# Mutating a minibinder against Caenorhabditis angaria lysozyme

The target was lysozyme from Caenorhabditis angaria.

Target sequence: MKRVLLTLISCFVFIVSKPIEDENLVGDSLDINRMADSGNLLKMRNDGYKTIYIRAFDTYGLTSFDKSMAQTIHDAYKNNFQVELYMAPNSYSYKSGANQVQSFYDGLIDNQIPIDSLWVSVNHTAVWSVNTTANIALVDSVLHKARQLGFKKIGIFTNSDEWQNITGNWKDAGSDILLWYWSHTGQGKDGESAKSFDDFVPFGSWTQAEVKQYGVNELMYNTIVNRDIYNGSTSQRRN

Starting binder sequence: DEKEEILRQILAAARPLTEFPGEGAESDKAELNKLLNELAGASSLEEFKEIAKRIFAFLRRWRRRRRRRRRRRRR

Predicted complex (target, then binder):
Amino acid sequence: MKRVLLTLISCFVFIVSKPIEDENLVGDSLDINRMADSGNLLKMRNDGYKTIYIRAFDTYGLTSFDKSMAQTIHDAYKNNFQVELYMAPNSYSYKSGANQVQSFYDGLIDNQIPIDSLWVSVNHTAVWSVNTTANIALVDSVLHKARQLGFKKIGIFTNSDEWQNITGNWKDAGSDILLWYWSHTGQGKDGESAKSFDDFVPFGSWTQAEVKQYGVNELMYNTIVNRDIYNGSTSQRRN
Amino acid sequence: DEKEEILRQILAAARPLTEFPGEGAESDKAELNKLLNELAGASSLEEFKEIAKRIFAFLRRWRRRRRRRRRRRRR
């Protein structure tokens, strides 16, 4: 009986001591492109959404930091979200990509937003030039300036079709540039893809993704949100 | 300067189509992209303004169709 018990305990301890070879944590997250009420943000956080990605660039207005989003950003921090921000460059502006990022950065400083990561939206083919060389130059100037400004985490929001259409499947953005891709077939719950990275297929320079948007334009607590998952083991997190 | 302001107004007016189109908008997005690229290729201010008028008219028609579809669906 002791020998059998010791053998079972040894097998059980060995099994228990071996479980976590892969520390990939999939985190629930949301992204928004409109102001959100602080009370509704709290409800989202209490539902287990840990990270929120907020669009904070006034692409077609001032082509700079969107000051109207500052309160929502501060309220997200107050409600204990990990906060990340994104900007969509104006592909038709005479402002260079570098000047667009500079004005975004200046707005973060002016509004006391302590962020060191940046996501760049290369999406919505309809409002990009058909000249992929010009589009690449714009994106490259944004990324180069973001590095110069000291953003420690830089990524791109796109998918394989958008990246192909906008950049001709450009492969030279840099190995330091993370991917946030989207996969959905329509708006709302019915258009969601699976809540996993299993449908990712390499494109551009990316062999893996850090974030996936699997749902778009969904109503949550009277707020239009998009649904995301992120790879918790490799993303920067603020606690 | 005048071209930049017109373009800014066009892109702001186009935002519902690019970001919140509803169902069946792929052909509308393709038409918008075609018109914007024609606008960018305009050889004179006069041509630019004529193409801009066509884009605004297109966006007004699209918004009217979208409102009629939303009423019929009874969301």
């Amino acid at each position: 009986m002791k020998r059998v018990l010791l053998t079972l305990i040894s097998c059980f301890v060995f099994i228990v001591s071996k479980p976590i070879e892969d520390e990939n944590l999939v985190g629930d997250s949301l992204d928004i492109n409109r102001m959100a009420d602080s009370g509704n943000l709290l409800k989202m956080r209490n539902d287990g959404y840990k990270t929120i990605y907020i669009r904070a660039f006034d692409t077609y207005g001032l082509t700079s930091f969107d000051k109207s989003m500052a309160q929502t950003i501060h309220d997200a921090y107050k409600n204990n979200f990990q906060v990340e921000l994104y900007m969509a460059p104006n592909s038709y502006s005479y402002k260079s990509g570098a000047n667009q990022v500079q004005s975004f950065y200046d707005g973060l400083i002016d509004n006391q937003i302590p962020i060191d990561s940046l996501w760049v939206s290369v999406n919505h083919t309809a409002v990009w030039s058909v000249n992929t060389t010009a589009n690449i130059a714009l994106v490259d100037s944004v990324l180069h300036k973001a590095r110069q400004l000291g953003f420690k985490k830089i990524g791109i929001f796109t998918n394989s079709d958008e990246w192909q259409n906008i950049t001709g499947n450009w492969k030279d953005a840099g190995s330091d540039i993370l991917l946030w891709y989207w996969s959905h077939t329509g708006q709302g719950k019915d258009g969601e893809s699976a809540k996993s990275f299993d449908d990712f297929v390499p494109f551009g320079s990316w062999t893996q993704a850090e974030v996936k948007q699997y749902g778009v334009n969904e109503l949550m607590y009277n707020t239009i949100v998009n649904r995301d998952i992120y790879n918790g083991s490799t993303s920067q997190r603020r606690n | 300067d005048e071209k930049e302001e017109i373009l800014r107004q066009i892109l702001a007016a186009a935002r519902p189509l690019t970001e919140f189109p509803g169902e069946g908008a792929e052909s509308d997005k393709a038409e918008l992209n075609k018109l914007l690229n024609e606008l960018a290729g305009a050889s004179s201010l006069e041509e630019f303004k004529e193409i801009a008028k066509r884009i605004f008219a297109f966006l007004r028609r699209w918004r009217r169709r979208r409102r009629r579809r939303r009423r019929r669906r009874r969301r």

All structures and effects here were computed, not measured, with each outcome reflecting how a predicted interface was rated.

## The two helices and their contacts

The first mutant changed binder arginine 15 to tyrosine and gave a large predicted loss. Arg15, on the first helix, had sat near the target's Arg55, so removing its charge might have relieved repulsion. Yet the mutant could not be placed confidently on the target, a result the old contacts did not explain.

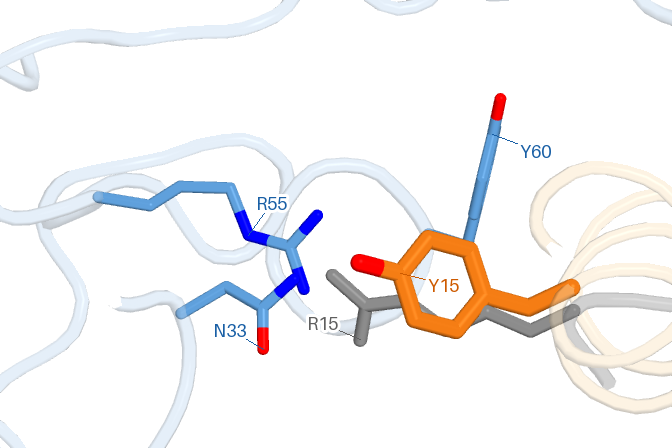
Arginine 15 to tyrosine, overlaid on the earlier pose, with the old side chain gray, the new one orange and target Asn33, Arg55 and Tyr60 blue. These views use one predicted model apiece and draw its polar contacts as dashes; only those that persist from model to model count as bonds in the text.

Changing leucine 32 to lysine, on the binder's second helix, was predicted to be very harmful. Leu32 had only grazed target Ala126, too little contact to explain why no reliable pose remained. The leucine may have supported the binder's own fold.

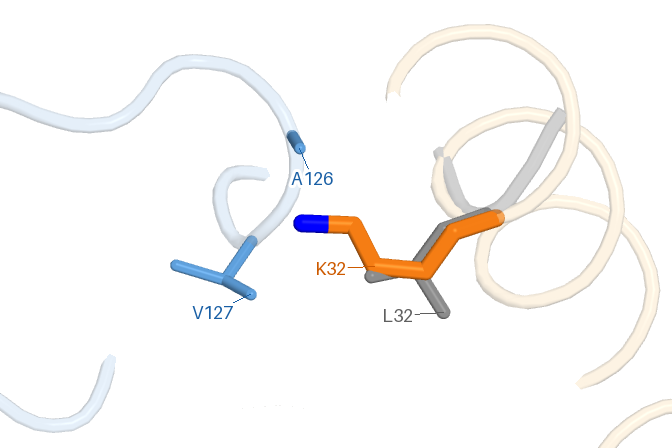
Leucine 32 to lysine, overlaid near target Ala126 and Val127.

Mutating leucine 7 to phenylalanine together with leucine 11 to alanine brought a large predicted loss. Binder Leu7 had rested against target Tyr92, and Leu11 against target Tyr60, Tyr92 and Val127. Enlarging one and shrinking the other left the pose uncertain, and either could have spoiled this hydrophobic fit.

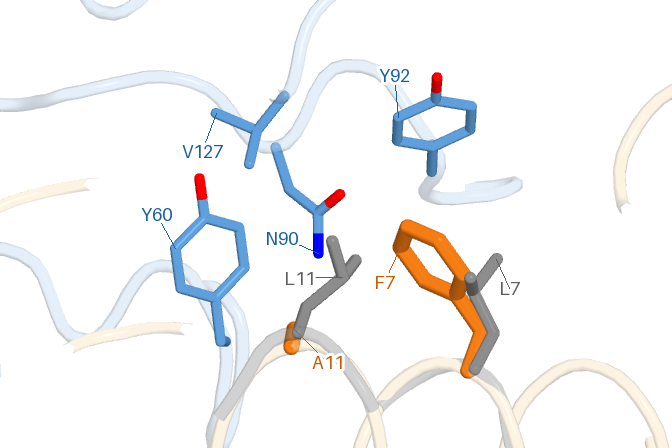
Leucine 7 to phenylalanine and leucine 11 to alanine, overlaid near target Tyr60, Tyr92 and Val127.

The mutation of glutamate 19 to methionine was predicted to be severely damaging. Binder Glu19 had formed a salt bridge with target Arg55 and leaned on His124. Methionine offered length but no negative charge, which probably explained the lack of a convincing pose.

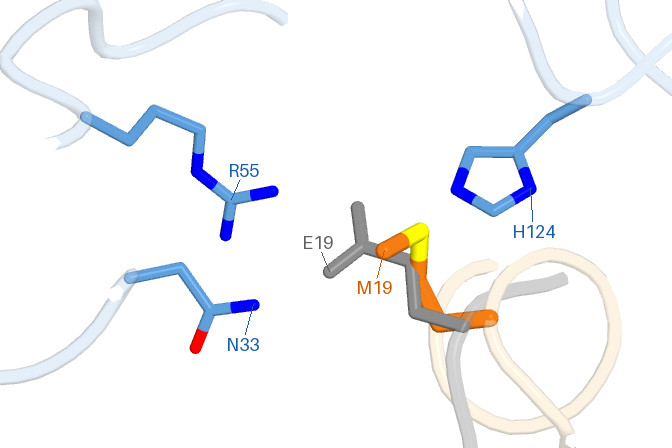
Glutamate 19 to methionine, overlaid near target Arg55 and His124.

Changing threonine 18 to leucine produced a large predicted loss. Binder Thr18 had made a backbone hydrogen bond to target His124, whereas Leu18 lost it and lay against Tyr60 and Val127 in a shifted pose. Binder Leu7, Arg15 and Asn33 gained contacts with target Tyr94, Asp58 and Tyr92, respectively, while binder Arg8 left Tyr60 and Gly61, and Leu11 left Val127. Leucine was perhaps too long for the original arrangement.

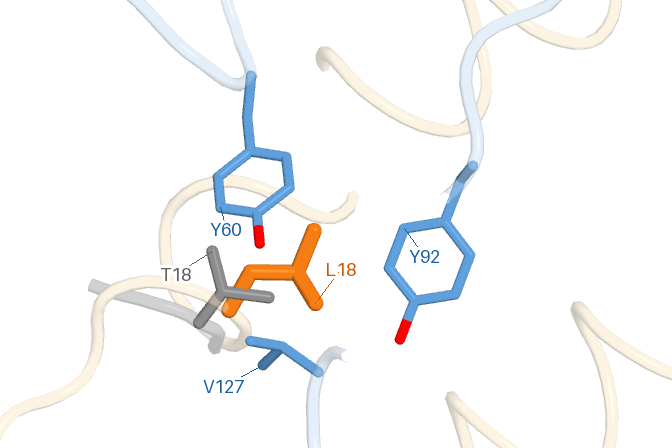
Threonine 18 to leucine near target Tyr60, Tyr92 and Val127, with the old binder overlaid on the new pose.

Mutating binder asparagine 33 to isoleucine was predicted to be very harmful. The asparagine had hydrogen-bonded to the backbone of target Thr125, Ala126 and Trp128. Isoleucine's side chain cannot make such bonds, a likely reason that the binder's placement became uncertain.

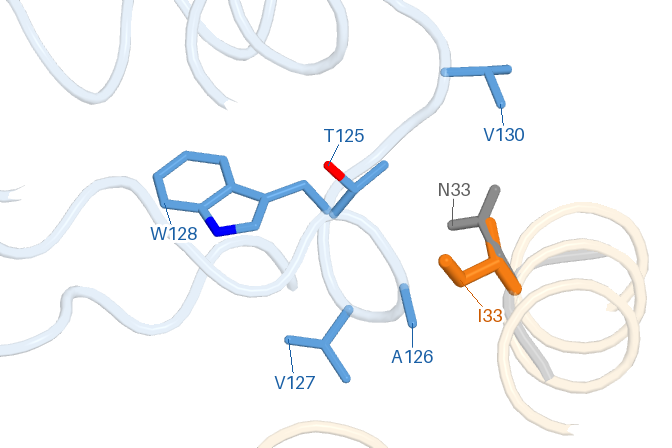
Asparagine 33 to isoleucine, overlaid near target Thr125, Ala126 and Trp128.

With leucine 11 to arginine, the predicted loss was again large. Binder Leu11 had nestled among target Tyr60, Tyr92 and Val127, and the mutant had no dependable pose. Burying a charge in that largely hydrophobic patch was probably costly.

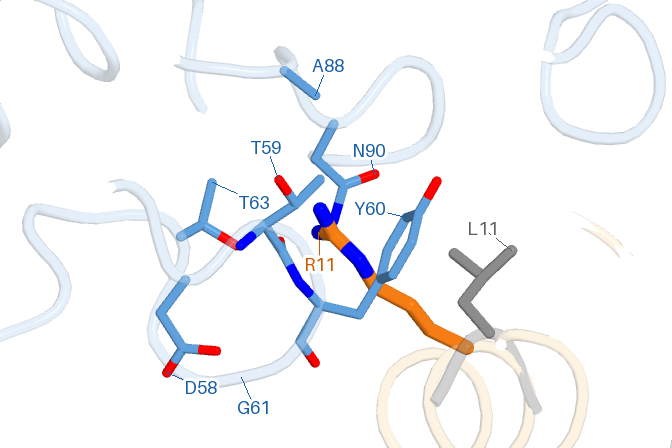
Leucine 11 to arginine, overlaid near target Asp58, Tyr60 and Asn90.

Combining glutamate 19 to glutamine with leucine 36 to asparagine was predicted to be severely damaging. The first mutation removed the charge paired with target Arg55, and the second put a polar amide where binder Leu36 had met target Tyr92 and Val127. Either could account for the poorly defined complex.

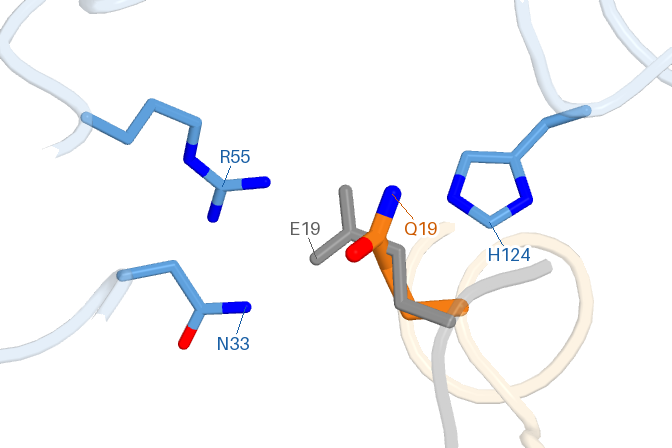
Glutamate 19 to glutamine, overlaid near target Arg55 and His124.

## The first helix beside target Tyr60 and His124

Changing threonine 18 to valine, still in the starting design, gave a predicted gain. Binder Val18 kept the backbone hydrogen bond to target His124 and added packing against His124 and Val127, although binder Leu11 lost touch with Val127. Valine has nearly threonine's shape, with a methyl in place of the hydroxyl, so it apparently added hydrophobic surface without leucine's extra reach. This mutant became the best design so far.

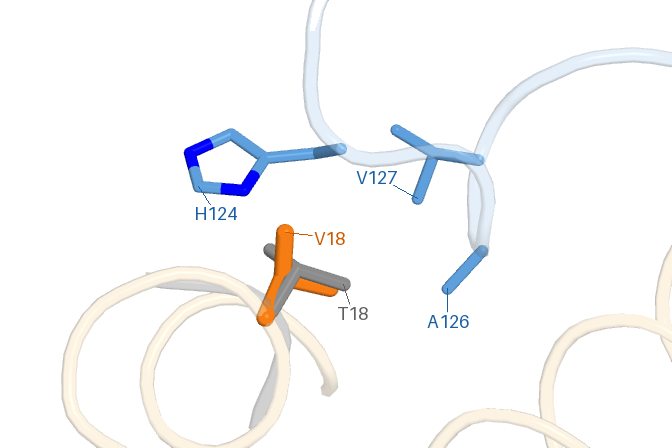
Threonine 18 to valine beside target His124, Ala126 and Val127.

Adding leucine 11 to methionine and arginine 15 to lysine was predicted to be advantageous. Binder Met11 kept target Tyr60 and exchanged Tyr92 for Val127, while Lys15 stayed near target Arg55 and now touched Tyr60. Binder Val18 and Glu19 also gained packing against Tyr60, and Glu19 hydrogen-bonded to it. Binder Phe20 and Ala40 lost their packing against target Asn217 and Tyr92, respectively. Closer enclosure of Tyr60 may have driven the gain, though neither mutation could be credited alone. Both joined Val18 in the best design so far.

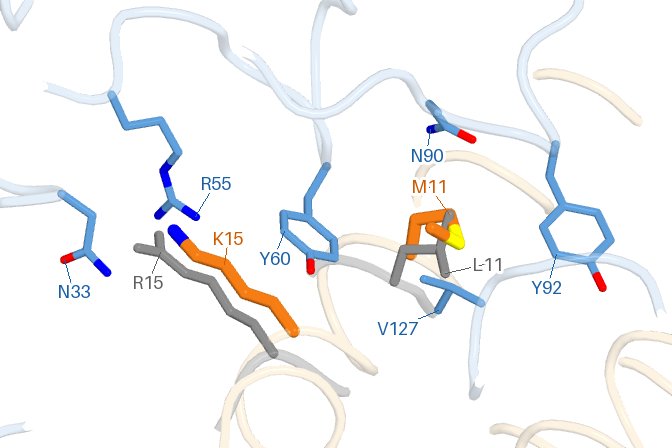
Leucine 11 to methionine and arginine 15 to lysine beside target Arg55, Tyr60, Tyr92 and Val127.

Against that design, arginine 8 to lysine with glutamate 19 to arginine caused a large predicted loss. Binder Arg8 had touched target Gly61, while Glu19 had engaged Arg55, Tyr60 and His124. No trustworthy pose remained. Facing target Arg55 with another arginine was the likelier cause, but the mutations were not separated.

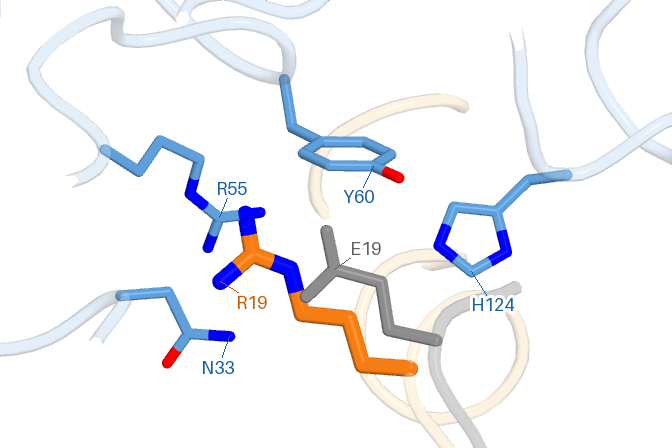
Glutamate 19 to arginine, overlaid near target Arg55, Tyr60 and His124.

## The second helix and the target loop around Trp128

Pairing leucine 36 to valine with asparagine 37 to phenylalanine was predicted to be very harmful. Binder Leu36 had contacted target Tyr92 and Val127, and Asn37 had lain against Ser129 and Val130, hydrogen-bonding to the latter's backbone. The pose became unreliable, perhaps because valine fell short or because phenylalanine replaced a polar contact with bulk.

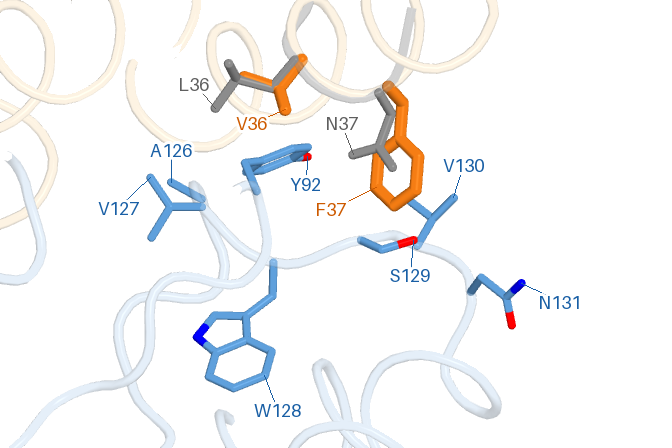
Leucine 36 to valine and asparagine 37 to phenylalanine, overlaid near target Tyr92, Val127, Ser129 and Val130.

Reverting lysine 15 to arginine while changing asparagine 33 to arginine was predicted to be tolerated, with little net change. Binder Arg15 had the same neighbors as the lysine. Binder Arg33 kept hydrogen bonds to the backbone of target Thr125 and Trp128, traded the one to Ala126 for Ser129 and Asn165, and lay along Thr125, Ala126 and Val130. The wider network brought no evident benefit, and neither mutation was kept.

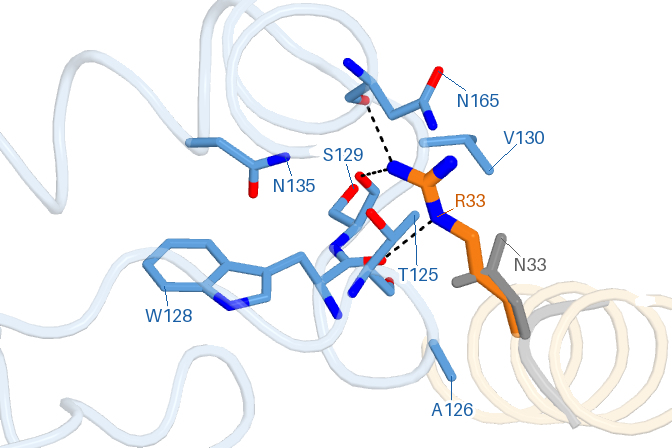
Asparagine 33 to arginine beside target Thr125, Trp128, Ser129 and Asn165.

Mutating asparagine 37 to aspartate led to a large predicted loss. Binder Asn37 had hydrogen-bonded to the backbone of target Val130, and the mutant could not be positioned reliably. Aspartate is similar in size but charged and without an amide donor, so the site seemed to need more than the same shape.

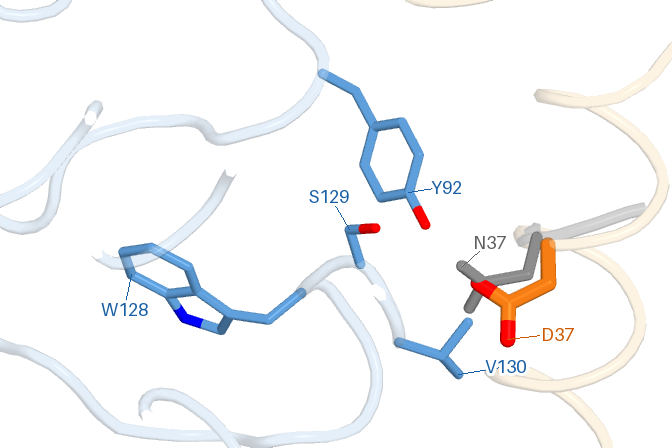
Asparagine 37 to aspartate, overlaid near target Ser129 and Val130.

Together, asparagine 33 to tyrosine and alanine 40 to valine were predicted to be severely damaging. Binder Asn33 had bonded to the target loop's backbone, while Ala40 had only brushed target Tyr92. A rigid ring might not reproduce the bonds of asparagine or arginine, though crowding by valine could also explain the uncertain pose.

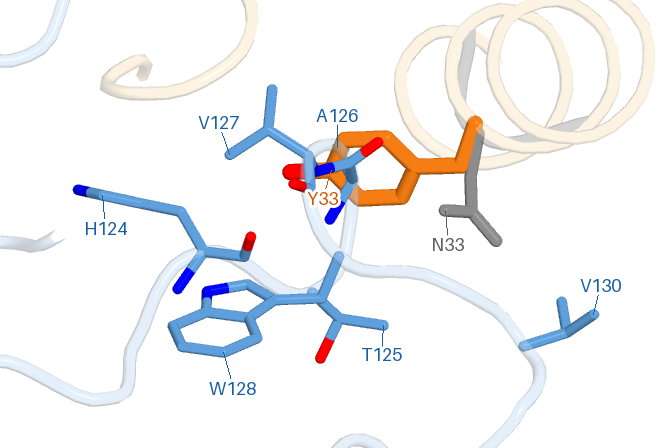
Asparagine 33 to tyrosine, overlaid near target Thr125, Ala126 and Trp128.

## Across both helices

Changing alanine 12 to arginine was predicted to be harmless but no real improvement. Binder Ala12 had scarcely reached target Tyr60, and Arg12 merely skimmed Tyr60 and Gly61. This edge position seemed to offer room but little to grip, and alanine stayed.

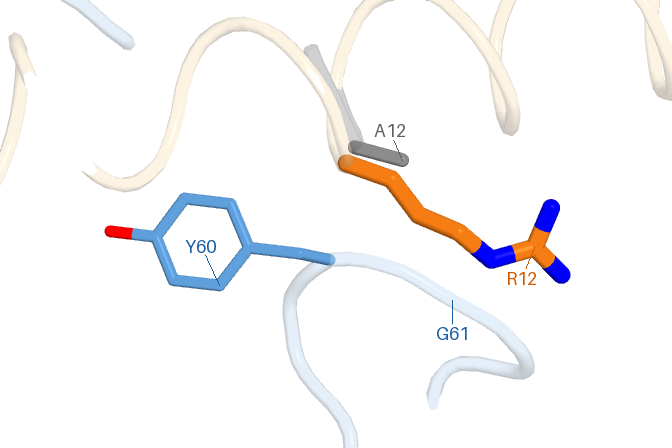
Alanine 12 to arginine beside target Tyr60 and Gly61.

On its own, asparagine 33 to arginine left the prediction essentially unchanged. Binder Arg33 again replaced asparagine's network with hydrogen bonds to the backbone of target Thr125, Trp128, Ser129 and Asn165. Both side chains can donate several hydrogen bonds, which may be why either suited this loop. Asn33 was retained.

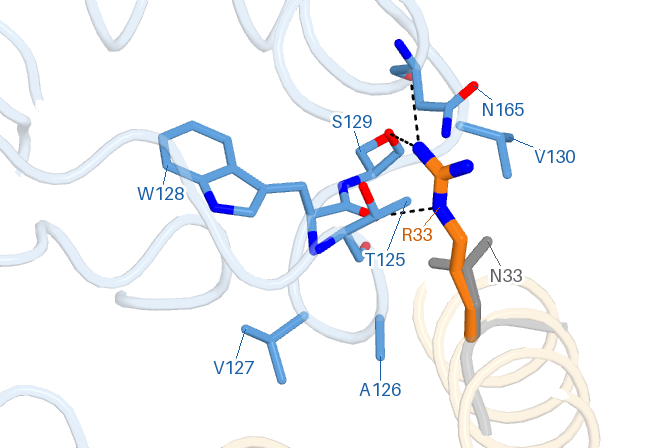
Asparagine 33 to arginine beside the target's Thr125 to Val130 stretch and Asn165.

Mutating glutamate 4 to leucine alongside leucine 36 to phenylalanine resulted in a large predicted loss. Binder Glu4 had rested on target Tyr94, and Leu36 on Tyr92 and Val127. No clear pose emerged. The ring may have been too bulky, but an effect at position 4 could not be excluded.

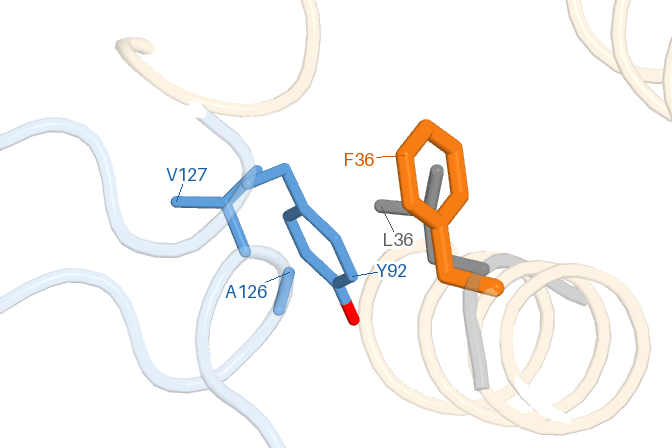
Leucine 36 to phenylalanine, overlaid near target Tyr92, Ala126 and Val127.

## The whole interface

The best design overall carried threonine 18 to valine, leucine 11 to methionine and arginine 15 to lysine. It showed a large predicted gain over the start and a confidently modelled interface.

Final binder sequence: DEKEEILRQIMAAAKPLVEFPGEGAESDKAELNKLLNELAGASSLEEFKEIAKRIFAFLRRWRRRRRRRRRRRRR

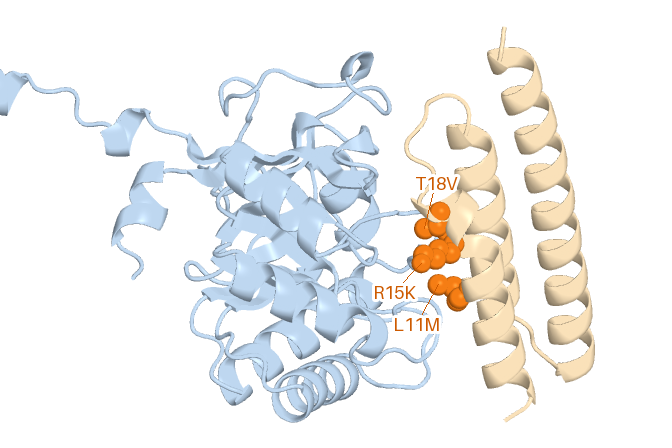
The final complex, with the target pale blue, the binder pale orange and the side chains that differ from the start as orange spheres.

On the binder's first helix, the predictions favored side chains gathered around target Tyr60: a flexible hydrophobic residue at 11, lysine or arginine at 15, a compact valine at 18, and glutamate at 19 to pair with target Arg55. On the second helix, they favored asparagine or arginine at 33 and asparagine at 37, all hydrogen-bonding to the target's backbone. Leucine at 36, against target Tyr92 and Val127, also seemed worth keeping, although it was only changed alongside other residues.

The predictions argued against arginine at binder position 11, tyrosine at 15, the longer leucine at 18, loss of the negative charge at 19, lysine at 32, a hydrophobic side chain at 33 and aspartate at 37. Overall, they favored modest adjustments to packing that left the polar contacts intact.